User: The target is a bacterial nucleotidyltransferase domain-containing protein, and the binder is an 83-residue minibinder. How does the starting design sit?

Target: MIAVLYGSYAKGSAHKRSDIDLALYLNVKNEKEEMEIIDNILMSSDMDISILRLHDKDESPFVMQEALKGTHLIEPDTDTLYSITRKILHDCEDIRFRREIKVEQGR

Starting design: NSRARILRMAKDMALRILRRYLARIREIEEASEEESEEVRERIEELREDALEDMRNFFDIGAAIYGLPPSVIEELEAEVLREV

Predicted complex (target, then binder):
């Protein structure tokens, strides 16, 4: 399990109406179970919470990378942290490697 | 989860990062019959990105495990010698 506070609250720039930016990696069997836990978190708090799911295949890996630099609310399992960090960095690298340099071939 | 194991895992990740970037650079060099300014700039950009990725990874680990800056600097130097 990973739980990271990031964004304005992690940087100390939050104001009364700021959302709490929380990144989560839940150790659950499937997405349905994950979303049930997330829904319970959102319903149990008076504060506005914005949740970034680190399982989310549609989310930018650059956003995930920045989130991981935030304040970890628990000490994560080392193997889990290594695995997810490797995947996130690898996805960032794949995007960077696709940039084209064909401008000079425009004849 | 010993200090030594954490440092071994961190070194392994840093080497993987740098080696992926070097492999990409080699692909660009082999695909380019001549070194235009655009090719040189692309390669330099990838070299800079490689170091940034390694630094980002070390920042994540250092914050969580309390690794001193001197330990991170030595690990970085070791990685750069081996790549």
């Amino acid at each position: 399990m990973i739980a990271v506070l990031y964004g304005s609250y992690a940087k100390g720039s939050a104001h009364k109406r700021s959302d709490i930016d929380l990144a989560l990696y839940l150790n659950v069997k499937n997405e349905k179970e994950e979303m049930e836990i997330i829904d319970n978190i959102l319903m149990s708090s008076d504060m506005d919470i914005s949740i970034l799911r680190l399982h989310d295949k549609d989310e930018s890996p650059f956003v995930m990378q920045e989130a991981l630099k935030g304040t970890h609310l628990i000490e994560p399992d080392t193997d889990t942290l290594y695995s997810i960090t490797r995947k996130i960095l690898h996805d960032c690298e794949d995007i960077r490697f696709r940039r084209e340099i064909k401008v000079e071939q425009g004849r | 989860n010993s200090r030594a194991r954490i440092l071994r895992m961190a070194k392994d990740m840093a080497l993987r990062i740098l080696r992926r970037y070097l492999a990409r650079i080699r692909e660009i060099e082999e695909a380019s019959e001549e070194e235009s300014e655009e090719v040189r700039e692309r390669i330099e950009e990838l070299r800079e990105d490689a170091l940034e990725d390694m630094r980002n990874f070390f920042d994540i680990g250092a914050a969580i495990y309390g690794l001193p800056p001197s330990v991170i600097e030595e690990l970085e130097a070791e990685v750069l010698r081996e790549v």

Reply: Two binder helices lie across a mostly helical surface. The first runs along target Thr78, Tyr82, Arg86, His90 and Phe97. The second runs back from target Arg99 and Arg96 to Lys69, Leu68 and Leu81. All structures and outcomes here are computed, so every verdict on binding is a prediction from a modelled interface, not a measurement.

User: What does p.Arg24Leu/p.Ser36Leu do?

Reply: Binder Arg24 lies against target Phe97 and hydrogen-bonds to its backbone, while Ser36 grazes target Glu104. The variant is far less likely to bind, by the model, and has no reliable placement. Leucine cannot make that hydrogen bond, which may matter.

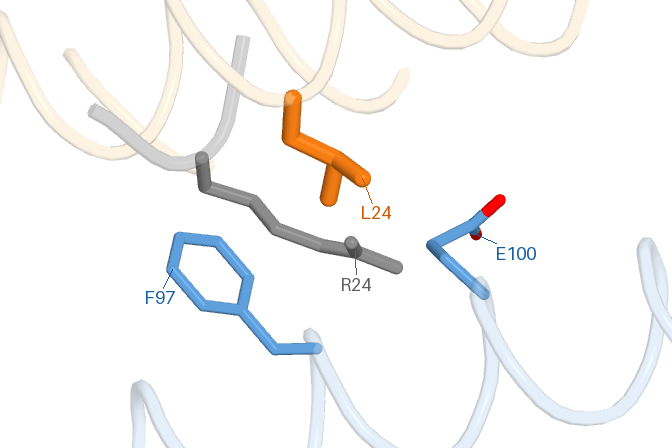
The p.Arg24Leu change near target Phe97 and Glu100, with the old side chain gray, the new one orange and target residues blue. Throughout, dashed lines are the polar contacts of just the one model drawn; the text counts only contacts that most of the models share.

User: And p.Leu46Ile/p.Tyr65Lys?

Reply: Binder Leu46 contacts target Phe97, and Tyr65 covers target Thr78 and Leu81, hydrogen-bonding to the threonine. These changes are predicted to be very harmful, leaving the complex uncertain. Lysine may suit that partly nonpolar patch poorly.

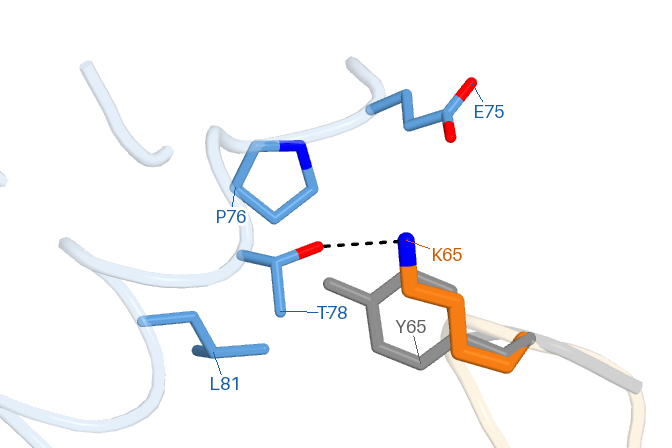
The p.Tyr65Lys change near target Pro76, Thr78 and Leu81.

User: What about p.Arg20Lys/p.Asp49Leu?

Reply: Binder Arg20 touches target His90 and Phe97 and forms salt bridges with Glu93 and Asp94. Asp49 rests on target Arg96. The pair is expected to hurt. Leu49 still meets Arg96, but Lys20 loses Asp94 and Phe97, probably because it lacks arginine's broad, flat tip.

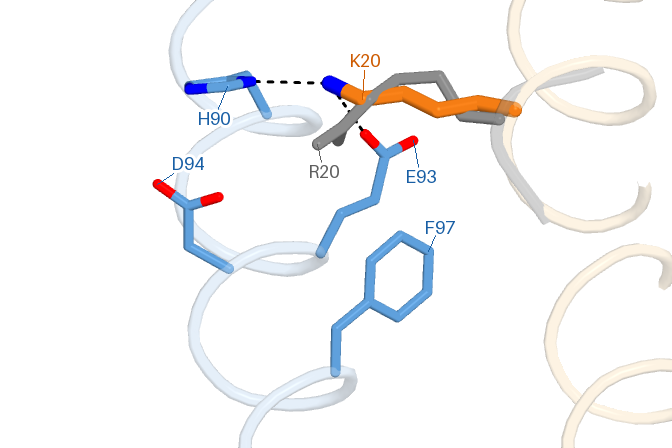
The p.Arg20Lys change near target His90, Glu93, Asp94 and Phe97.

User: How does p.Arg16Ser/p.Asp53Glu fare?

Reply: Binder Arg16 sits near the like-charged target Arg86, and Asp53 pairs with target Arg96 close to Glu93. The calculation strongly disfavors the variant. No dependable complex emerges, so contacts cannot explain why.

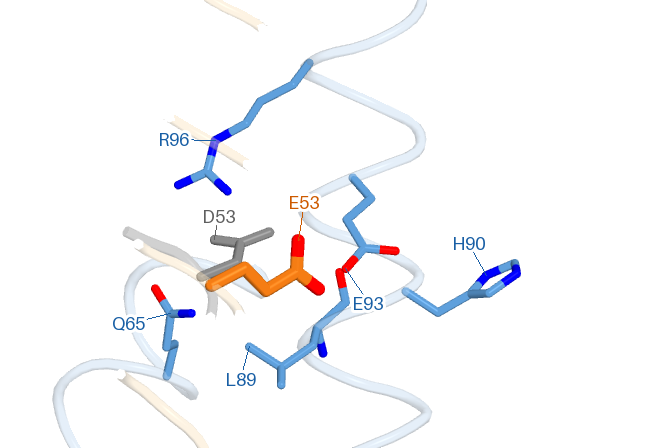
The p.Asp53Glu change, overlaid on the parent's pose, near target Glu93 and Arg96.

User: Suppose we use p.Asp53Tyr/p.Asn56Trp.

Reply: Besides binder Asp53's salt bridge, this replaces Asn56, which touches target Gln65 and hydrogen-bonds to Lys69. Binding is predicted to be greatly impaired. Both rings find extensive contacts, including target Leu89 and Leu68, but binder Arg20 loses Asp94 and Phe97. The bulk may unsettle the fit.

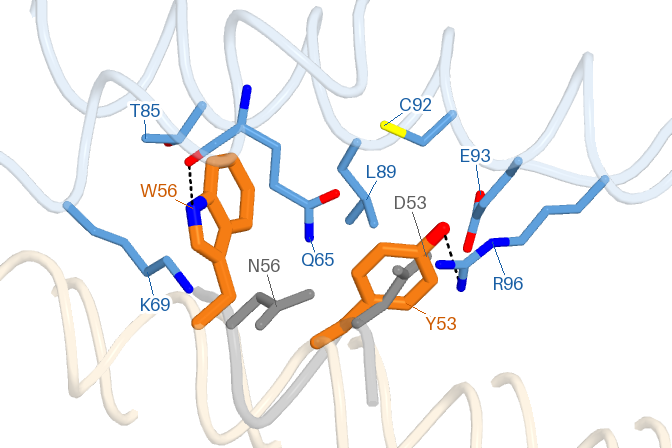
The p.Asp53Tyr/p.Asn56Trp changes near target Gln65, Lys69, Leu89 and Arg96.

User: What happens with p.Asp59Glu/p.Ile64Val?

Reply: Binder Asp59 has no lasting contact, and Ile64 nestles against target His72, Pro76 and Leu81. The variant is more likely to bind, by the model, and becomes the parent sequence. Val64 keeps the same partners, while Glu59 forms a salt bridge with target Lys69. Its extra reach plausibly explains the gain.

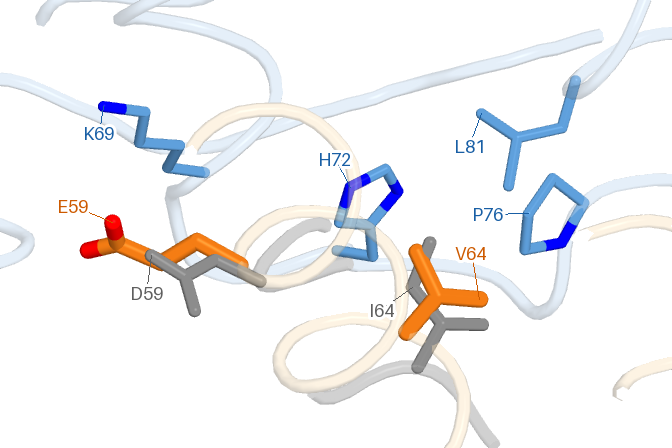
The p.Asp59Glu/p.Ile64Val changes near target Lys69, His72, Pro76 and Leu81.

User: And p.Arg20Pro/p.Asp49Glu?

Reply: Binder Arg20 holds target His90, Glu93, Asp94 and Phe97, and Asp49 touches target Arg96. This is expected to hurt badly, and the binder cannot be placed with confidence. Proline removes arginine's interactions and probably distorts the helix.

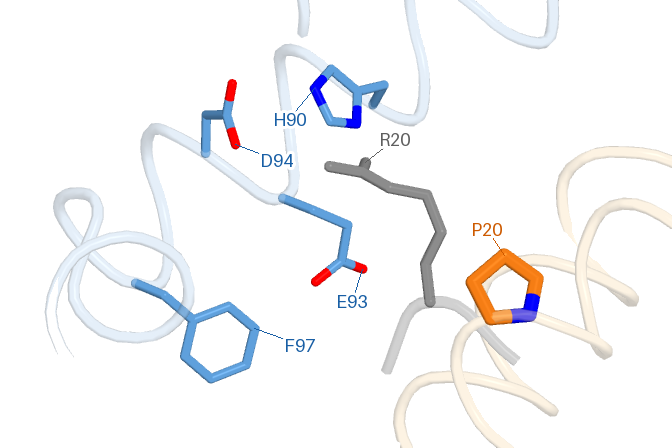
The p.Arg20Pro change near target His90, Glu93, Asp94 and Phe97.

User: What of p.Glu45Met/p.Ala63Leu?

Reply: Binder Glu45 pairs with target Arg99, and Ala63 now touches target Lys69. The changes are predicted to be harmful. Met45 has no stable partner, Leu63 still meets Lys69, and several hydrogen bonds elsewhere disappear. Either change could be responsible.

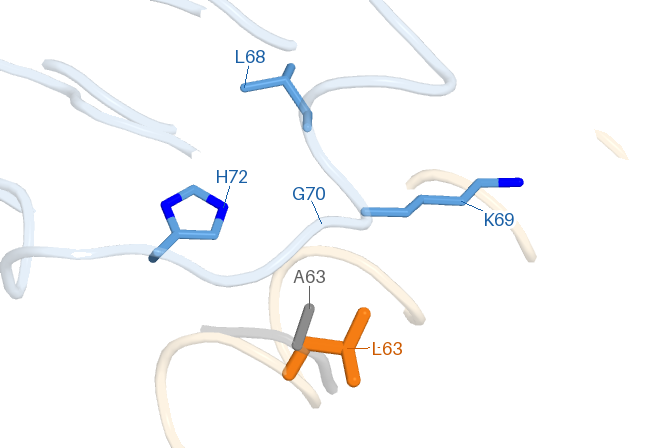
The p.Ala63Leu change near target Leu68, Lys69, Gly70 and His72.

User: How about p.Asp12Ser/p.Asn56Leu?

Reply: Binder Asp12 hydrogen-bonds to target Tyr82, and Asn56 to target Gln65 and Lys69. The calculation disfavors this pair. Those bonds vanish, although Leu56 contacts Lys69 and Leu89. Binder Glu59 also loses Lys69, so a weakened polar network is a possible cause.

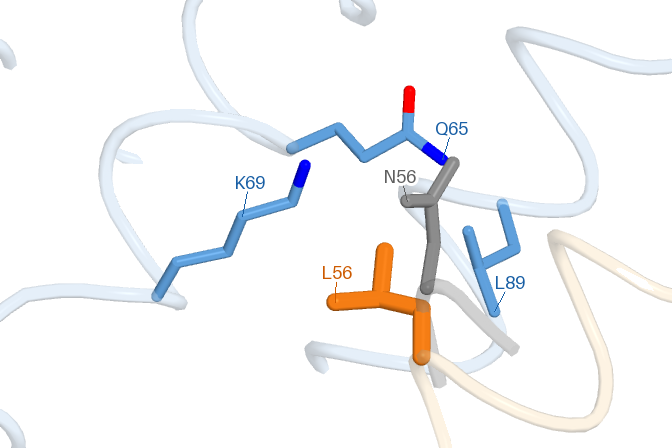
The p.Asn56Leu change near target Gln65, Lys69 and Leu89.

User: What does p.Asp53Asn/p.Val64Ile give?

Reply: Binder Asp53 bonds with target Gln65 and Arg96, and Val64 meets target His72, Pro76 and Leu81. The variant is predicted to be harmless but no better, so the parent sequence stays. Ile64 keeps those contacts. Asn53 hydrogen-bonds to target Glu93, perhaps offsetting the lost salt bridge by relieving repulsion.

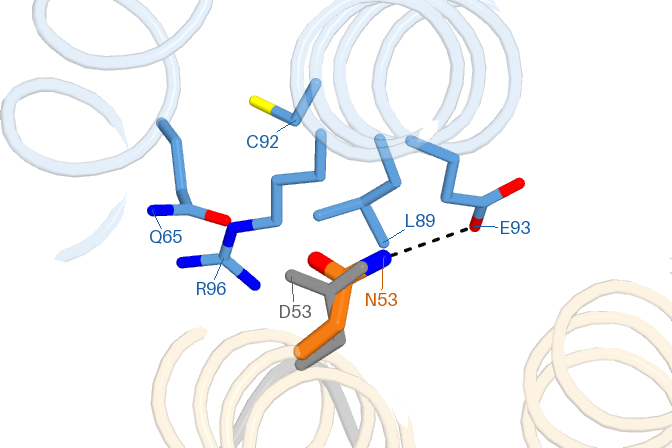
The p.Asp53Asn change near target Gln65, Glu93 and Arg96.

User: And p.Arg42Met/p.Ile60Phe?

Reply: Binder Arg42 hydrogen-bonds to the backbone of target Arg96 and Arg99, while Ile60 rests on target Leu68. The model makes this variant much less likely to bind. The binder shifts, with Met42 touching target Glu104 and Phe60 reaching Thr85 and Leu89. Lost backbone bonds and added bulk could both contribute.

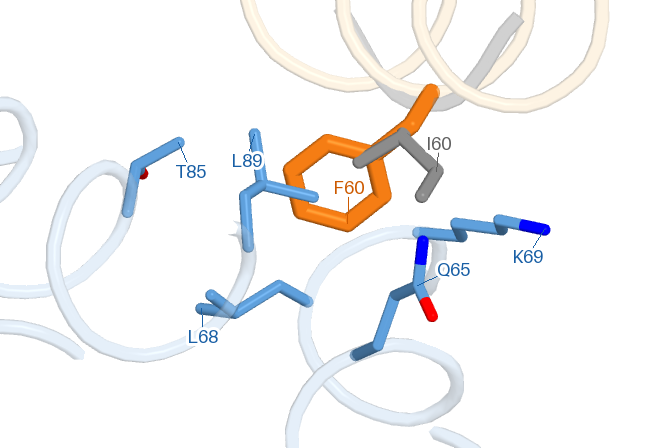
The p.Ile60Phe change near target Leu68, Thr85 and Leu89, with the old binder overlaid on the new pose.

User: What about p.Val39Ala/p.Asn56Asp?

Reply: Binder Val39 contacts target Ile101, and Asn56 bonds to target Gln65 and Lys69. The changes are predicted to impair binding. Ala39 hardly reaches Ile101. Asp56 pairs with Lys69 but sits near the acidic target Glu66, and binder Glu59 loses its salt bridge, suggesting competition for the lysine.

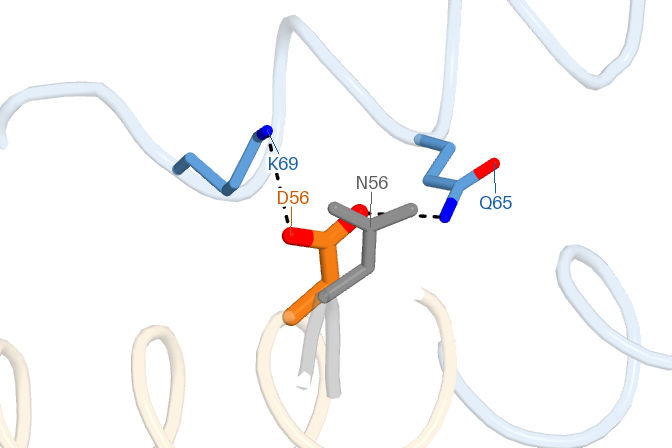
The p.Asn56Asp change near target Gln65 and Lys69.

User: How does p.Arg20Glu/p.Ile60Tyr turn out?

Reply: Binder Arg20 pairs with target Glu93 and Asp94, and Ile60 touches target Leu68. The calculation heavily disfavors the variant and finds no trustworthy pose. Glutamate would probably repel both acids, and tyrosine may be too large.

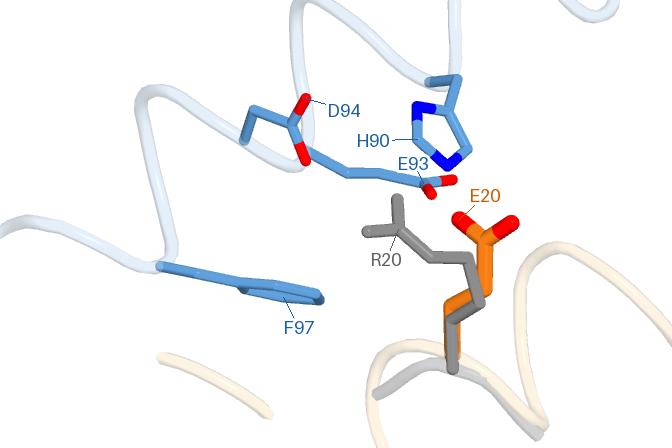
The p.Arg20Glu change, overlaid on the parent's pose, near target Glu93 and Asp94.

User: And p.Glu59Tyr/p.Ala63Phe?

Reply: Both binder residues touch target Lys69, Glu59 through a salt bridge. The pair is expected to hurt severely. Tyr59 lies against the lysine without balancing its charge, a likely cost, and Phe63 only brushes target Gly70 and His72.

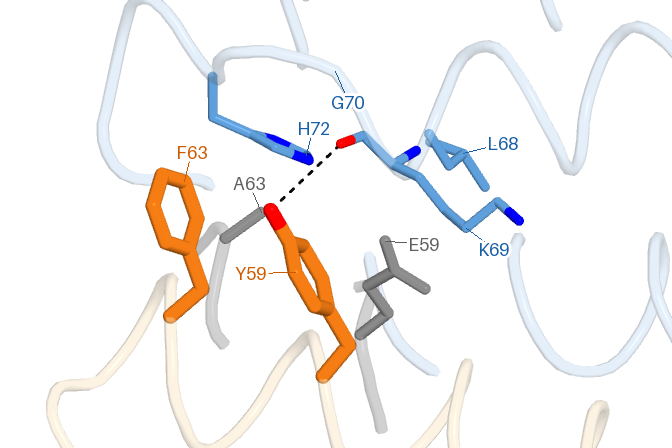
The p.Glu59Tyr/p.Ala63Phe changes near target Lys69, Gly70 and His72.

User: What comes of p.Glu38Pro/p.Glu45Gln?

Reply: Binder Glu38 skims target Ile101 and Lys102, and Glu45 pairs with target Arg99. The changes are predicted to be harmless, without gain, and are not kept. Pro38 stays peripheral and Gln45 loses the salt bridge, which therefore seems dispensable.

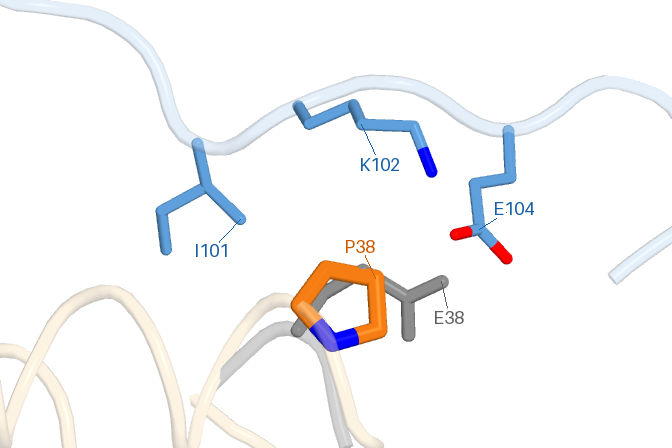
The p.Glu38Pro change near target Ile101, Lys102 and Glu104.

User: How about p.Met13Glu/p.Asn56Ser?

Reply: Binder Met13 lies against target Tyr82 and Arg86, and Asn56 bonds to target Gln65 and Lys69. This variant is predicted to improve binding and becomes the parent sequence. Glu13 keeps both contacts and adds a salt bridge to Arg86, while the smaller Ser56 retains both hydrogen bonds. Binder Arg16 and Asp49 gain salt bridges to target Glu93 and Arg96. Better charge pairing is a likely reason, though neither change is isolated.

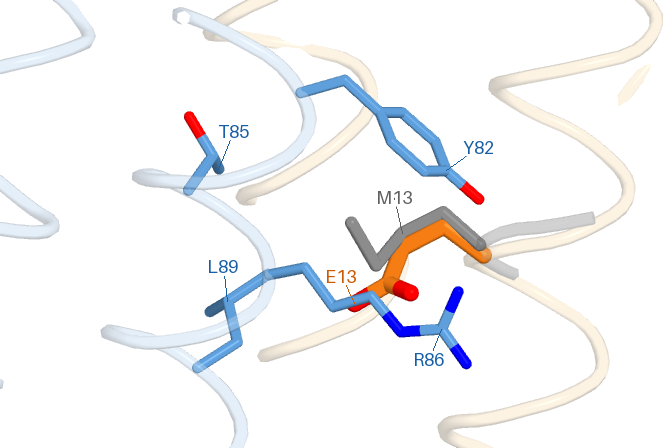
The p.Met13Glu change near target Tyr82 and Arg86.

User: And p.Arg24His/p.Glu38Ala?

Reply: Binder Arg24 engages target Phe97, and Glu38 now touches target Lys102. The pair is expected neither to help nor to hurt, so the parent sequence stands. Ala38 makes little contact, but His24 preserves the packing and backbone hydrogen bond, which may matter more than charge.

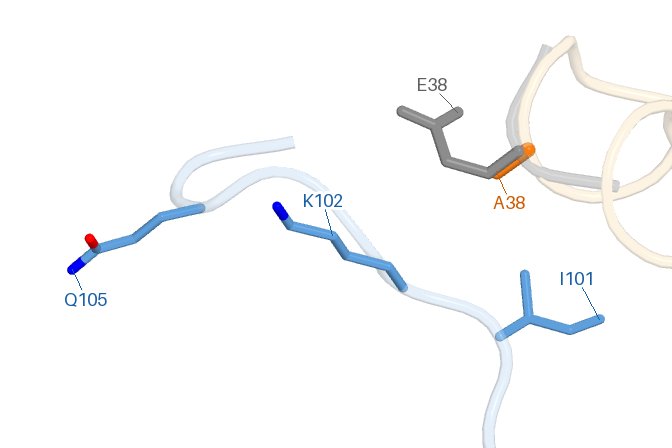
The p.Glu38Ala change near target Ile101 and Lys102.

User: What does p.Asp12Tyr/p.Glu59Pro do?

Reply: Binder Asp12 now only grazes target Tyr82, while Glu59 pairs with target Lys69. The changes are predicted to be very harmful. Neither new residue holds a contact, and proline probably strains the helix besides removing the salt bridge.

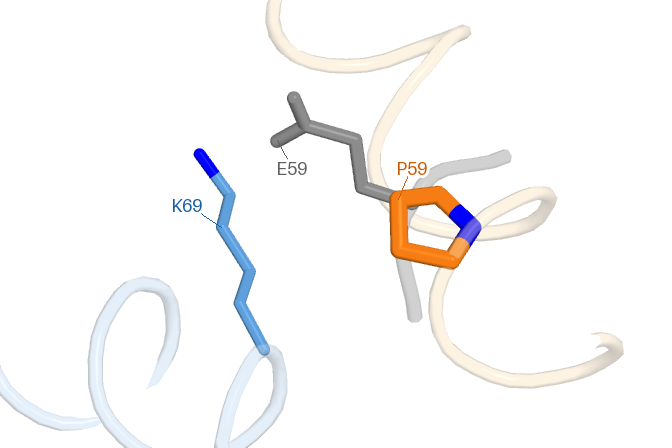
The p.Glu59Pro change near target Lys69.

User: Which design is best overall?

Reply: The one carrying p.Met13Glu/p.Asn56Ser/p.Asp59Glu/p.Ile64Val. By the model, it is far more likely to bind than the start, and its interface is confidently predicted.

Final design: NSRARILRMAKDEALRILRRYLARIREIEEASEEESEEVRERIEELREDALEDMRSFFEIGAAVYGLPPSVIEELEAEVLREV

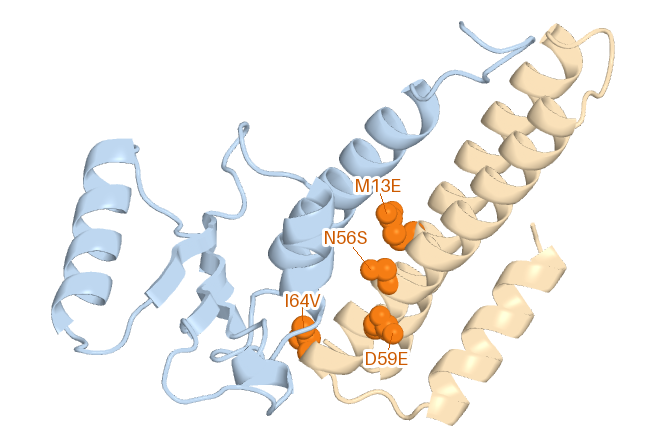
The final complex, with the target pale blue, the binder pale orange and side chains that differ from the start as orange spheres.

User: So what does this target want from a binder?

Reply: The predictions favor matched charges around modest nonpolar contacts, though paired changes make individual roles inferences. On the binder's first helix, they favor glutamate at 13 for target Arg86, arginine at 20 for Glu93 and Asp94, and arginine or histidine at 24 for Phe97.

On the second helix, they favor glutamate at 59 for target Lys69, with a small, neutral hydrogen-bonding residue at 56. Binder Arg42, Leu46, Phe57, Ile60 and Tyr65 supply further contacts worth keeping. Position 64 accepts valine or isoleucine, 53 accepts aspartate or asparagine, and 38 appears tolerant.

The predictions argue against proline at binder positions 20 and 59, losing the charge at either, and large rings at 53, 56, 60 or 63, even when they add contacts.